# Tuning a minibinder against a bacterial CBS domain-containing protein

The starting design is a 63-residue minibinder that lays two helices and their connecting loop across its target, a bacterial CBS domain-containing protein.

Target sequence: MPAKTAKDIMTTKVVTVKPSTSIEDAARLLVRRKISGVPVVDEKDKTKVVGVLTEADLLASPAGAKTVADVMKKRVISVSPDTSVDEIAETLVKKKIKRVPVIDAGKLVGIVSRIDVLRAKYGQ

Starting binder sequence: MEDYPPLSPAEFDRLLRRAARISERGREHGGWGDSSDLSDEELRILLVNWLARRAAERRARRA

Structure prediction before any mutation:
């Protein structure tokens, strides 16, 4: 049995944005918090993930884009709290992504990054 | 270190094209950006430069 899973290594204080957030405000948030991406959550239910937004998505914004909804990715790859660190690592590599939200019963409970995985495998 | 140096227009354009490739790959995989082409620090520097350019563009339109 693996010793560590998503719930053991995840960040539970998750920075998020809403679809109505401006792309400039989202960019400033990513810069200020020194993070490469955030989940996009429902306007009314902050536990419901409706998309993901990254620095690359903002930089690729088409002319006329104004809000996170205009540029976010709606297909969301996620893991469960019980997903092993090795399985998370495999997902990040295969899907070519840096972070995954952790979803429990349809609710956002955390986020796991490549750095979190490395710390777990490397030791701390 | 929190310093984010300004990029020349040529450097900005080159890195922006790499960021666009990262975003394109994420379209098919539904994920948080591809880490293979640019580091987190490179993307952040680029984003700071991007914000500055947009602010300058808004000022120019009001003038």

Every structure and binding outcome described here is computed, not measured.

The binder's first helix runs over target Ala56 and Leu59, with binder Ser23 hydrogen bonding to target Asp57 and Lys73. The loop sets binder Trp32 against a patch of target strands that includes Gly37, Val38, Pro39 and Val52. The second helix lays binder Leu47, Trp50 and Leu51 along the target's helical surface, around Ala27, Val31 and Leu59. Farther along, binder Arg54 and Arg58 form salt bridges with target Glu24.

All substitutions are in the binder, and each variant is compared with the parent sequence, meaning the best design at that point.

## 1. Leu51→Asn

Leu51→Asn: a worse binder in the prediction. In the parent, this second-helix leucine rests against target Glu24, Ala27 and Arg28. With asparagine, the binder cannot be placed reliably, so there are no new contacts to inspect. A small polar amide is probably a poor cover for the alanine methyl and the aliphatic stems of its charged neighbours. Leu51 stays.

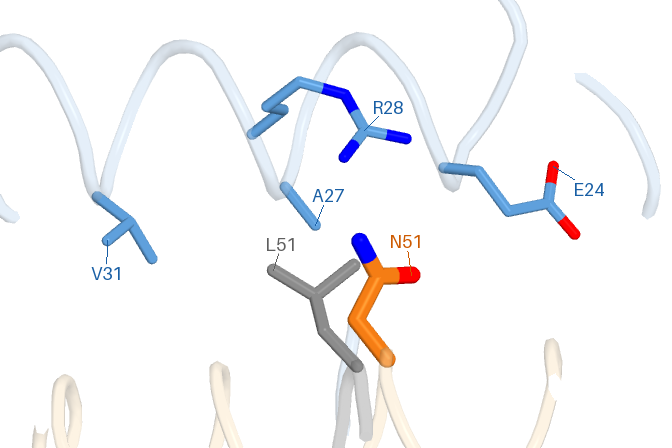
Leu51→Asn beside target Glu24, Ala27, Arg28 and Val31, with the old side chain gray, the new one orange and target residues blue. The close-ups each come from a single predicted structure, whose polar contacts are dashed; the text goes by what most predictions agree on, which may be fewer bonds.

## 2. Gly33→Pro + Glu57→Arg

As long as Gly33→Pro + Glu57→Arg is included, the binder is expected to outbind the parent sequence. Loop position 33 only grazes target Thr54 and Lys96 to Lys98, before and after, and position 57 on the second helix has no lasting contact in either form. Nearby, binder Trp32 gains a hydrogen bond to the backbone of target Gly37, and binder Asp34 shifts its packing from target Lys96 to Ile97.

Proline may stiffen the loop in a useful shape, but its effect cannot be separated from the charge swap. Both substitutions carry forward.

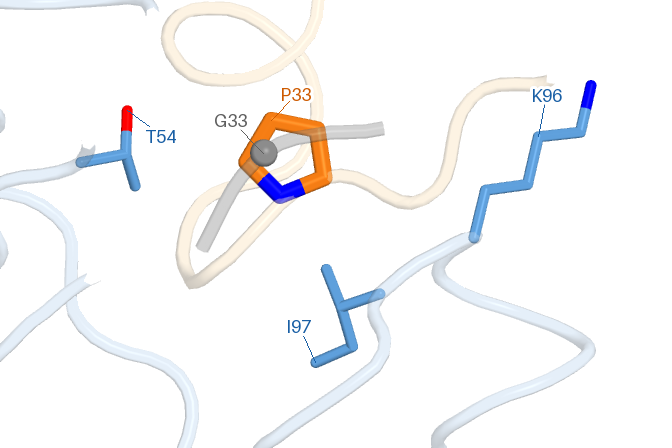
Gly33→Pro with target Thr54, Lys96 and Ile97.

## 3. Gly26→Phe + Leu46→Phe

According to the prediction, the Gly26→Phe + Leu46→Phe variant binds the target far worse than the parent sequence. Gly26 on the binder's first helix lies just within reach of target Lys73, while Leu46 on the second leans on target Leu59. The variant has no dependable binding arrangement. The rings may be too bulky to let the helices seat, though either could be responsible. Neither is kept.

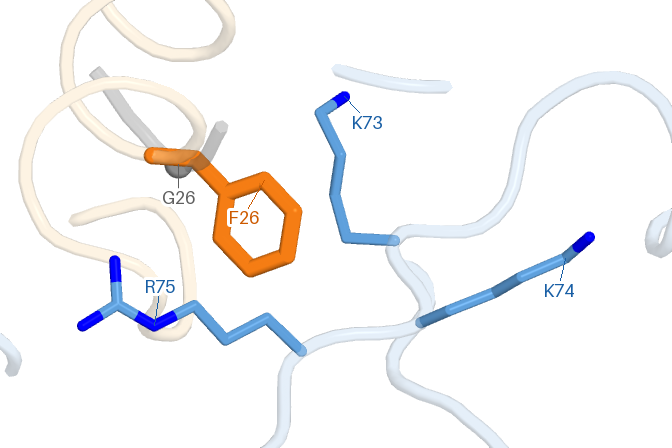
Gly26→Phe, with the variant overlaid on the parent's pose, near target Lys73, Lys74 and Arg75.

## 4. Arg54→Ile

Arg54→Ile: a weaker predicted binder. From the second helix, Arg54 both lies against target Glu24 and pairs with its charge. The isoleucine variant gives no trustworthy placement. Since a short hydrocarbon branch cannot make that salt bridge, lost charge pairing is a reasonable guess at the cause. The parent keeps Arg54.

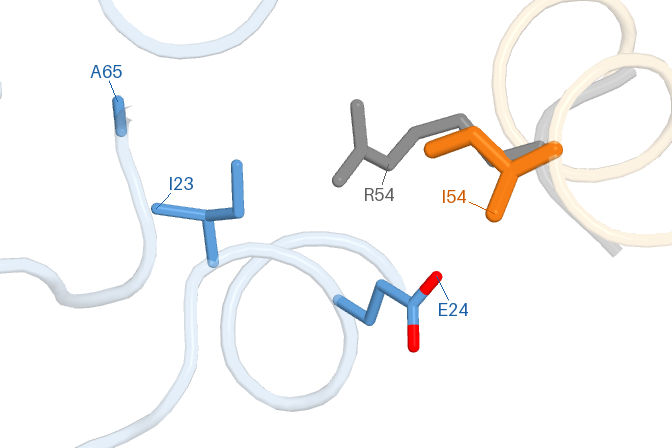
Arg54→Ile with target Ile23, Glu24 and Ala65.

## 5. Trp32→Phe

With Trp32→Phe included, the binder is predicted to outbind the parent sequence. The smaller ring still meets target Gly37, Val38, Pro39, Val52, Arg99, Pro101 and Ile111, and the main-chain hydrogen bond to target Lys98 survives. It gives up the hydrogen bond to target Gly37 and its packing against Thr54 and Lys98. Meanwhile, binder Asp34 settles against target Lys98, and binder Ser23 gains a backbone hydrogen bond with target Lys73.

A compact nonpolar ring seems to suit this largely hydrophobic patch well enough to outweigh the lost bond. Phe32 joins the parent.

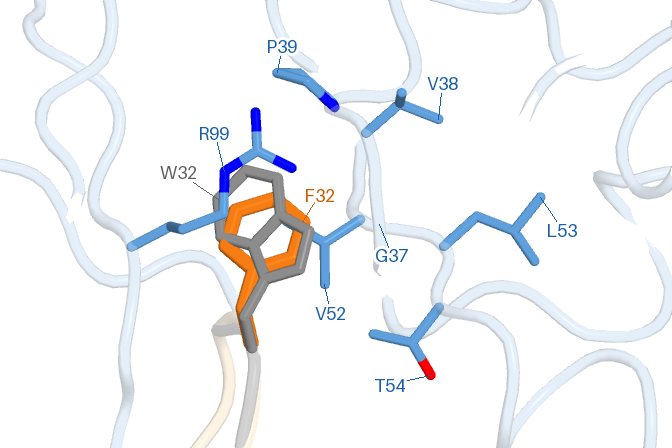
Trp32→Phe among target Gly37, Val38, Pro39, Val52, Leu53, Thr54 and Arg99.

## 6. Arg27→Gln + Leu38→Ala

The prediction has the Arg27→Gln + Leu38→Ala variant binding better than the parent sequence. On the first helix, Gln27 lies against target Lys73 as arginine did, and loop position 38 has no persistent target contact either way. Binder Gly31 gains a main-chain hydrogen bond with target Arg75, while the backbone bond between binder Ser23 and target Lys73 goes.

Removing a positive charge beside a lysine could ease repulsion, but the loop substitution may matter too. Both are kept.

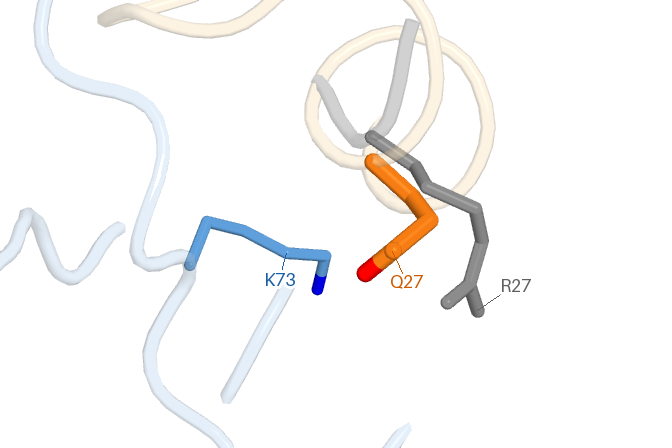
Arg27→Gln next to target Lys73.

## 7. Leu46→Ala

Leu46→Ala: a better binder, as modelled. Alanine still reaches target Leu59, and other parts of the second helix gain packing: binder Leu43 with target Leu59, binder Arg44 with target Glu55, and binder Trp50 with target Leu58. The salt bridge from binder Glu2 to target Lys34 is lost.

Trimming the side chain plausibly lets the helix sit closer, which would also fit the poor showing of the pair containing Phe46. Ala46 carries forward.

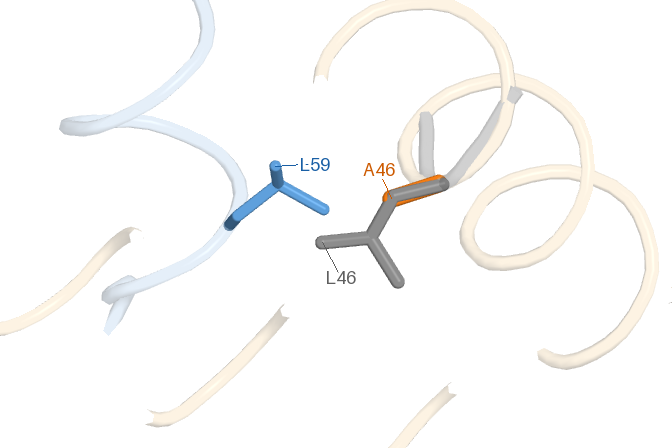
Leu46→Ala next to target Leu59.

## 8. Phe32→Glu + Ala46→Ser

As long as it carries Phe32→Glu + Ala46→Ser, the binder is expected to fall far short of the parent sequence. The parent's Phe32 covers the target's strand patch and its Ala46 touches target Leu59, whereas the variant finds no convincing position on the target. Both substitutions bring polar groups to greasy surfaces, where shedding water is probably costly. This pair alone cannot apportion the loss, and both are dropped.

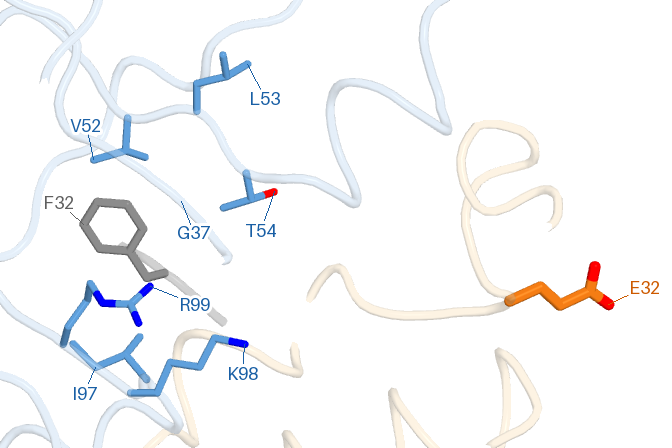
Phe32→Glu, with the variant overlaid on the parent's pose, among target Gly37, Val52, Thr54, Lys98 and Arg99.

## 9. Arg44→Lys

According to the prediction, the Arg44→Lys variant binds about as well as the parent sequence. Lysine preserves this second-helix position's packing against target Val31, Lys34 and Glu55, along with the Glu55 salt bridge. Its hydrogen bonding to the target backbone moves from Lys34 to Leu30 and Ile35, and binder Glu2 regains its salt bridge with target Lys34. Either long, positive side chain appears to serve. With no clear gain, Arg44 stays.

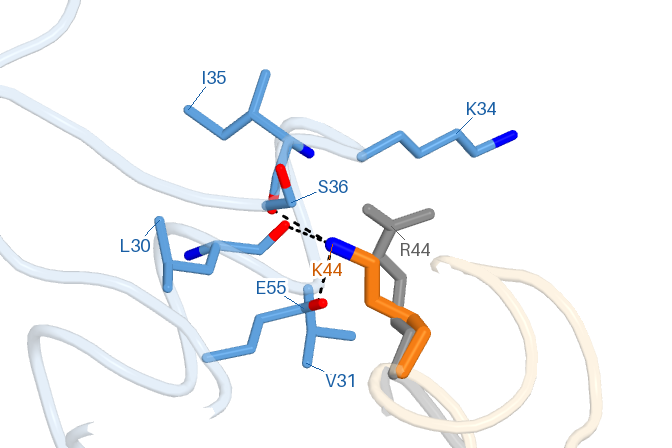
Arg44→Lys with target Leu30, Val31, Lys34, Ile35, Ser36 and Glu55.

## 10. Glu28→Asp + Phe32→Tyr

Glu28→Asp + Phe32→Tyr: a drop in predicted binding. Asp28, on the first helix, retains the backbone hydrogen bond with target Arg75. Tyr32 stays on the strand patch and touches target Ile111, but loses Pro39, Thr54 and Pro101. The bond from binder Gly31 to target Arg75 also disappears, as does the contact of binder Trp50 with target Leu58.

The added hydroxyl may displace the ring, although the shorter acid at position 28 could contribute. The parent is unchanged.

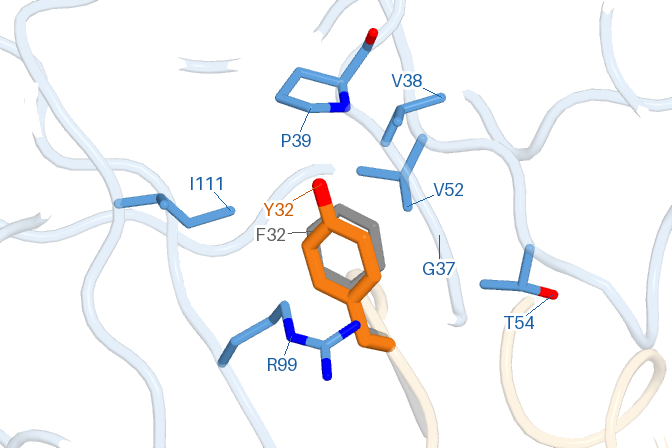
Phe32→Tyr among target Gly37, Val38, Pro39, Val52, Thr54, Arg99 and Ile111.

## 11. Ser23→Glu + Gln27→Trp

With Ser23→Glu + Gln27→Trp in the first helix, the binder is predicted to underperform the parent sequence by a wide margin. Ser23 hydrogen bonds to target Asp57 and Lys73. Glutamate makes a salt bridge with that lysine but also presses its negative charge close to the aspartate. Trp27 only skims target Lys73, where glutamine made firm contact.

The loop suffers too: binder Gly31, Phe32 and Asp34 lose contacts with target Arg75, Thr54 and Ile97, respectively. Repulsion and excess bulk are both plausible causes, and neither substitution is kept.

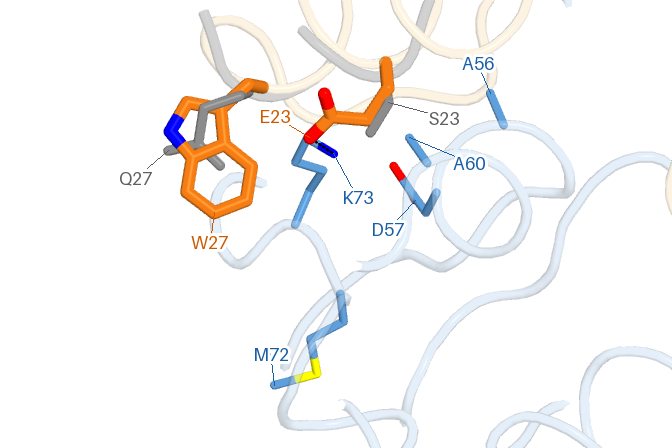
Ser23→Glu + Gln27→Trp with target Ala56, Asp57, Ala60, Met72 and Lys73.

## 12. Val48→Ile

The Val48→Ile variant is computed to bind much like the parent sequence. Both side chains reach from the second helix to target Val31. The extra carbon finds no new partner, and binder Arg44 loses its packing against target Glu55. The site seems to tolerate the larger branch without rewarding it, so Val48 remains.

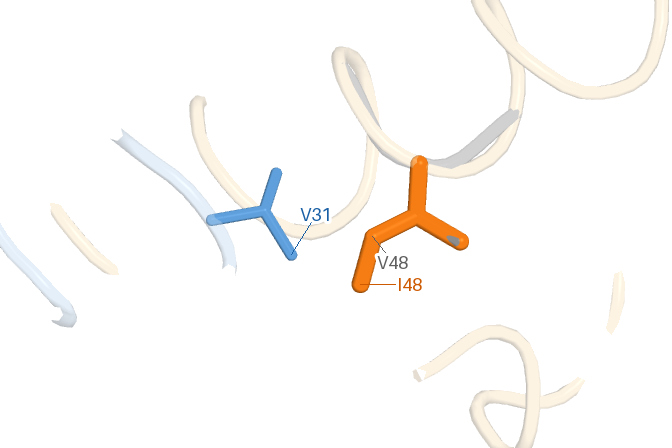
Val48→Ile next to target Val31.

## 13. Phe32→Glu

Phe32→Glu on its own: a poorer predicted binder. Glutamate keeps the main-chain bond to target Lys98 and adds hydrogen bonds to target Ser36 and the Gly37 backbone, plus salt bridges with Lys98 and Arg99. However, it abandons target Val38, Pro39, Val52 and Pro101. The new polar contacts apparently cannot repay the loss of that hydrophobic cover, and Phe32 stays.

The setback is smaller than in variant 8, which suggests that Ala46→Ser adds harm there.

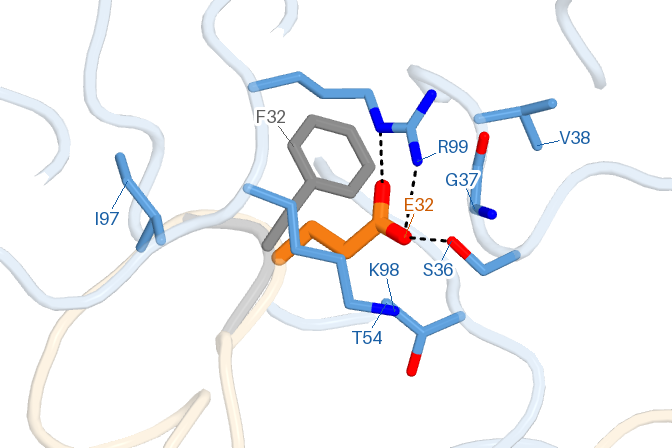
Phe32→Glu with target Ser36, Gly37, Val38, Thr54, Ile97, Lys98 and Arg99.

## 14. Pro33→Gly + Trp50→Leu

As long as Pro33→Gly + Trp50→Leu is included, the binder is expected to trail far behind the parent sequence. Position 33 stays at the fringe of the interface. Trp50 spans target Ile23, Ala27, Leu58 and Leu59, whereas leucine reaches only Leu59. The loop trades the main-chain bond between binder Gly31 and target Arg75 for one between binder Gly30 and target Ile77. Binder Asp40 gains packing against target Lys98, and binder Leu43 leaves target Glu55.

Losing the broad indole is a natural explanation, but a looser loop may share the blame. Both substitutions are discarded.

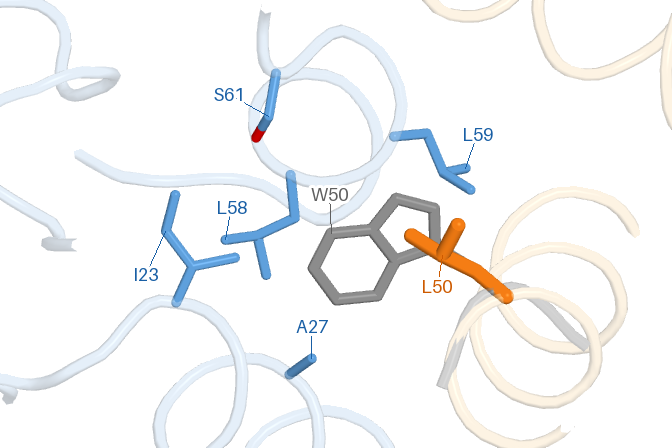
Trp50→Leu with target Ile23, Ala27, Leu58, Leu59 and Ser61.

## 15. His29→Asn

According to the prediction, the His29→Asn variant binds about the same as the parent sequence. At the end of the first helix, histidine just brushes target Arg75 and Ile77. Asparagine does likewise and also comes faintly into contact with target Lys95 and Lys96, while binder Phe32 exchanges target Thr54 for Ile111. Such a peripheral position probably contributes little with either residue. His29 is retained.

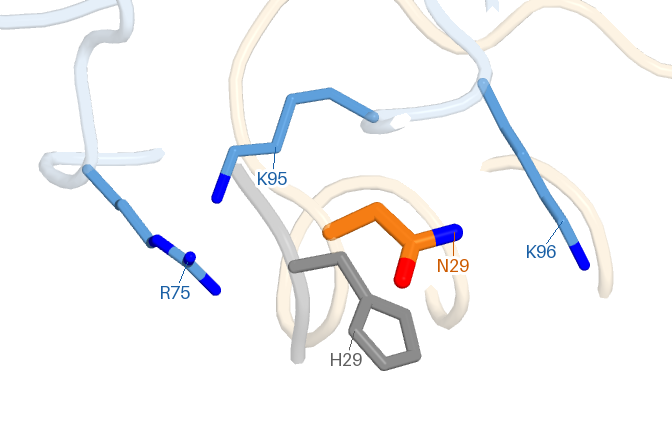
His29→Asn near target Arg75, Lys95 and Lys96.

## 16. Ala19→Pro + Val48→Ile

Ala19→Pro + Val48→Ile: a much worse binder by prediction. In the parent, Ala19 nestles against target Ala56 and Leu59, and Val48 meets target Val31. No reliable complex emerges for the variant. Because Val48→Ile alone changes little, proline is the likely culprit: it lacks the amide hydrogen that helical bonding needs and could distort the first helix where it meets the target. Neither is adopted.

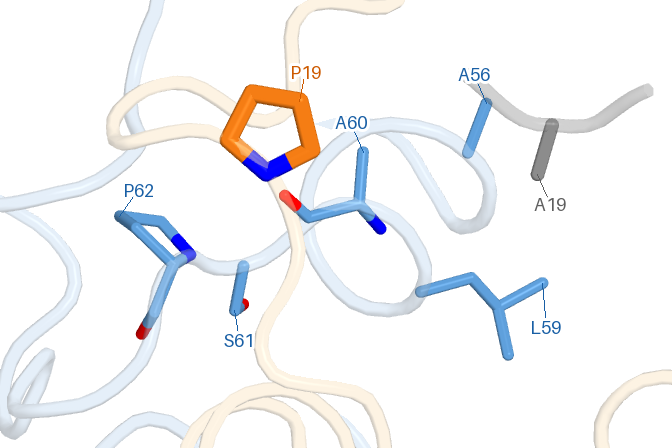
Ala19→Pro, with the variant overlaid on the parent's pose, near target Ala56, Leu59, Ala60, Ser61 and Pro62.

## The best design and what this target wants

The best design is variant 7, which carries Arg27→Gln + Trp32→Phe + Gly33→Pro + Leu38→Ala + Leu46→Ala + Glu57→Arg. It is predicted to bind far better than the starting design, and its interface is modelled with confidence.

Final binder sequence: MEDYPPLSPAEFDRLLRRAARISERGQEHGGFPDSSDASDEELRIALVNWLARRAARRRARRA

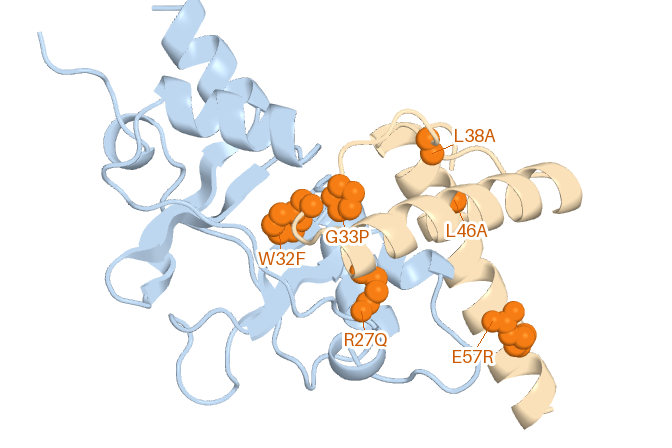
The whole final complex, with the target pale blue, the binder pale orange and the side chains that differ from the start as orange spheres.

In the binder's loop, the predictions favor phenylalanine at position 32 for the target's strand patch, ahead of tryptophan or glutamate. Main-chain hydrogen bonds to target Arg75, Lys96 and Lys98 hold the loop around it. Pro33 and Ala38, like Gln27 and Arg57 in the helices, have support only as members of pairs.

On the second helix, they favor a hydrophobic face built from Leu43, Leu47, Trp50 and Leu51, with a small alanine at 46 and valine or isoleucine at 48. Positive side chains flank it: arginine or lysine at 44 for target Glu55, and arginine at 54 for target Glu24. On the first helix, the favored design keeps small residues facing the target, with Ala19 against target Ala56 and Leu59, and Ser23 bridging target Asp57 and Lys73.

The predictions argue against polar replacements at binder positions 32 and 51, and against trading Arg54 for a hydrophobe. On the less direct evidence of paired substitutions, they also discourage proline within the first helix, an acid beside target Asp57, bulky rings at binder positions 26, 27 or 46, serine at 46, and shrinking Trp50.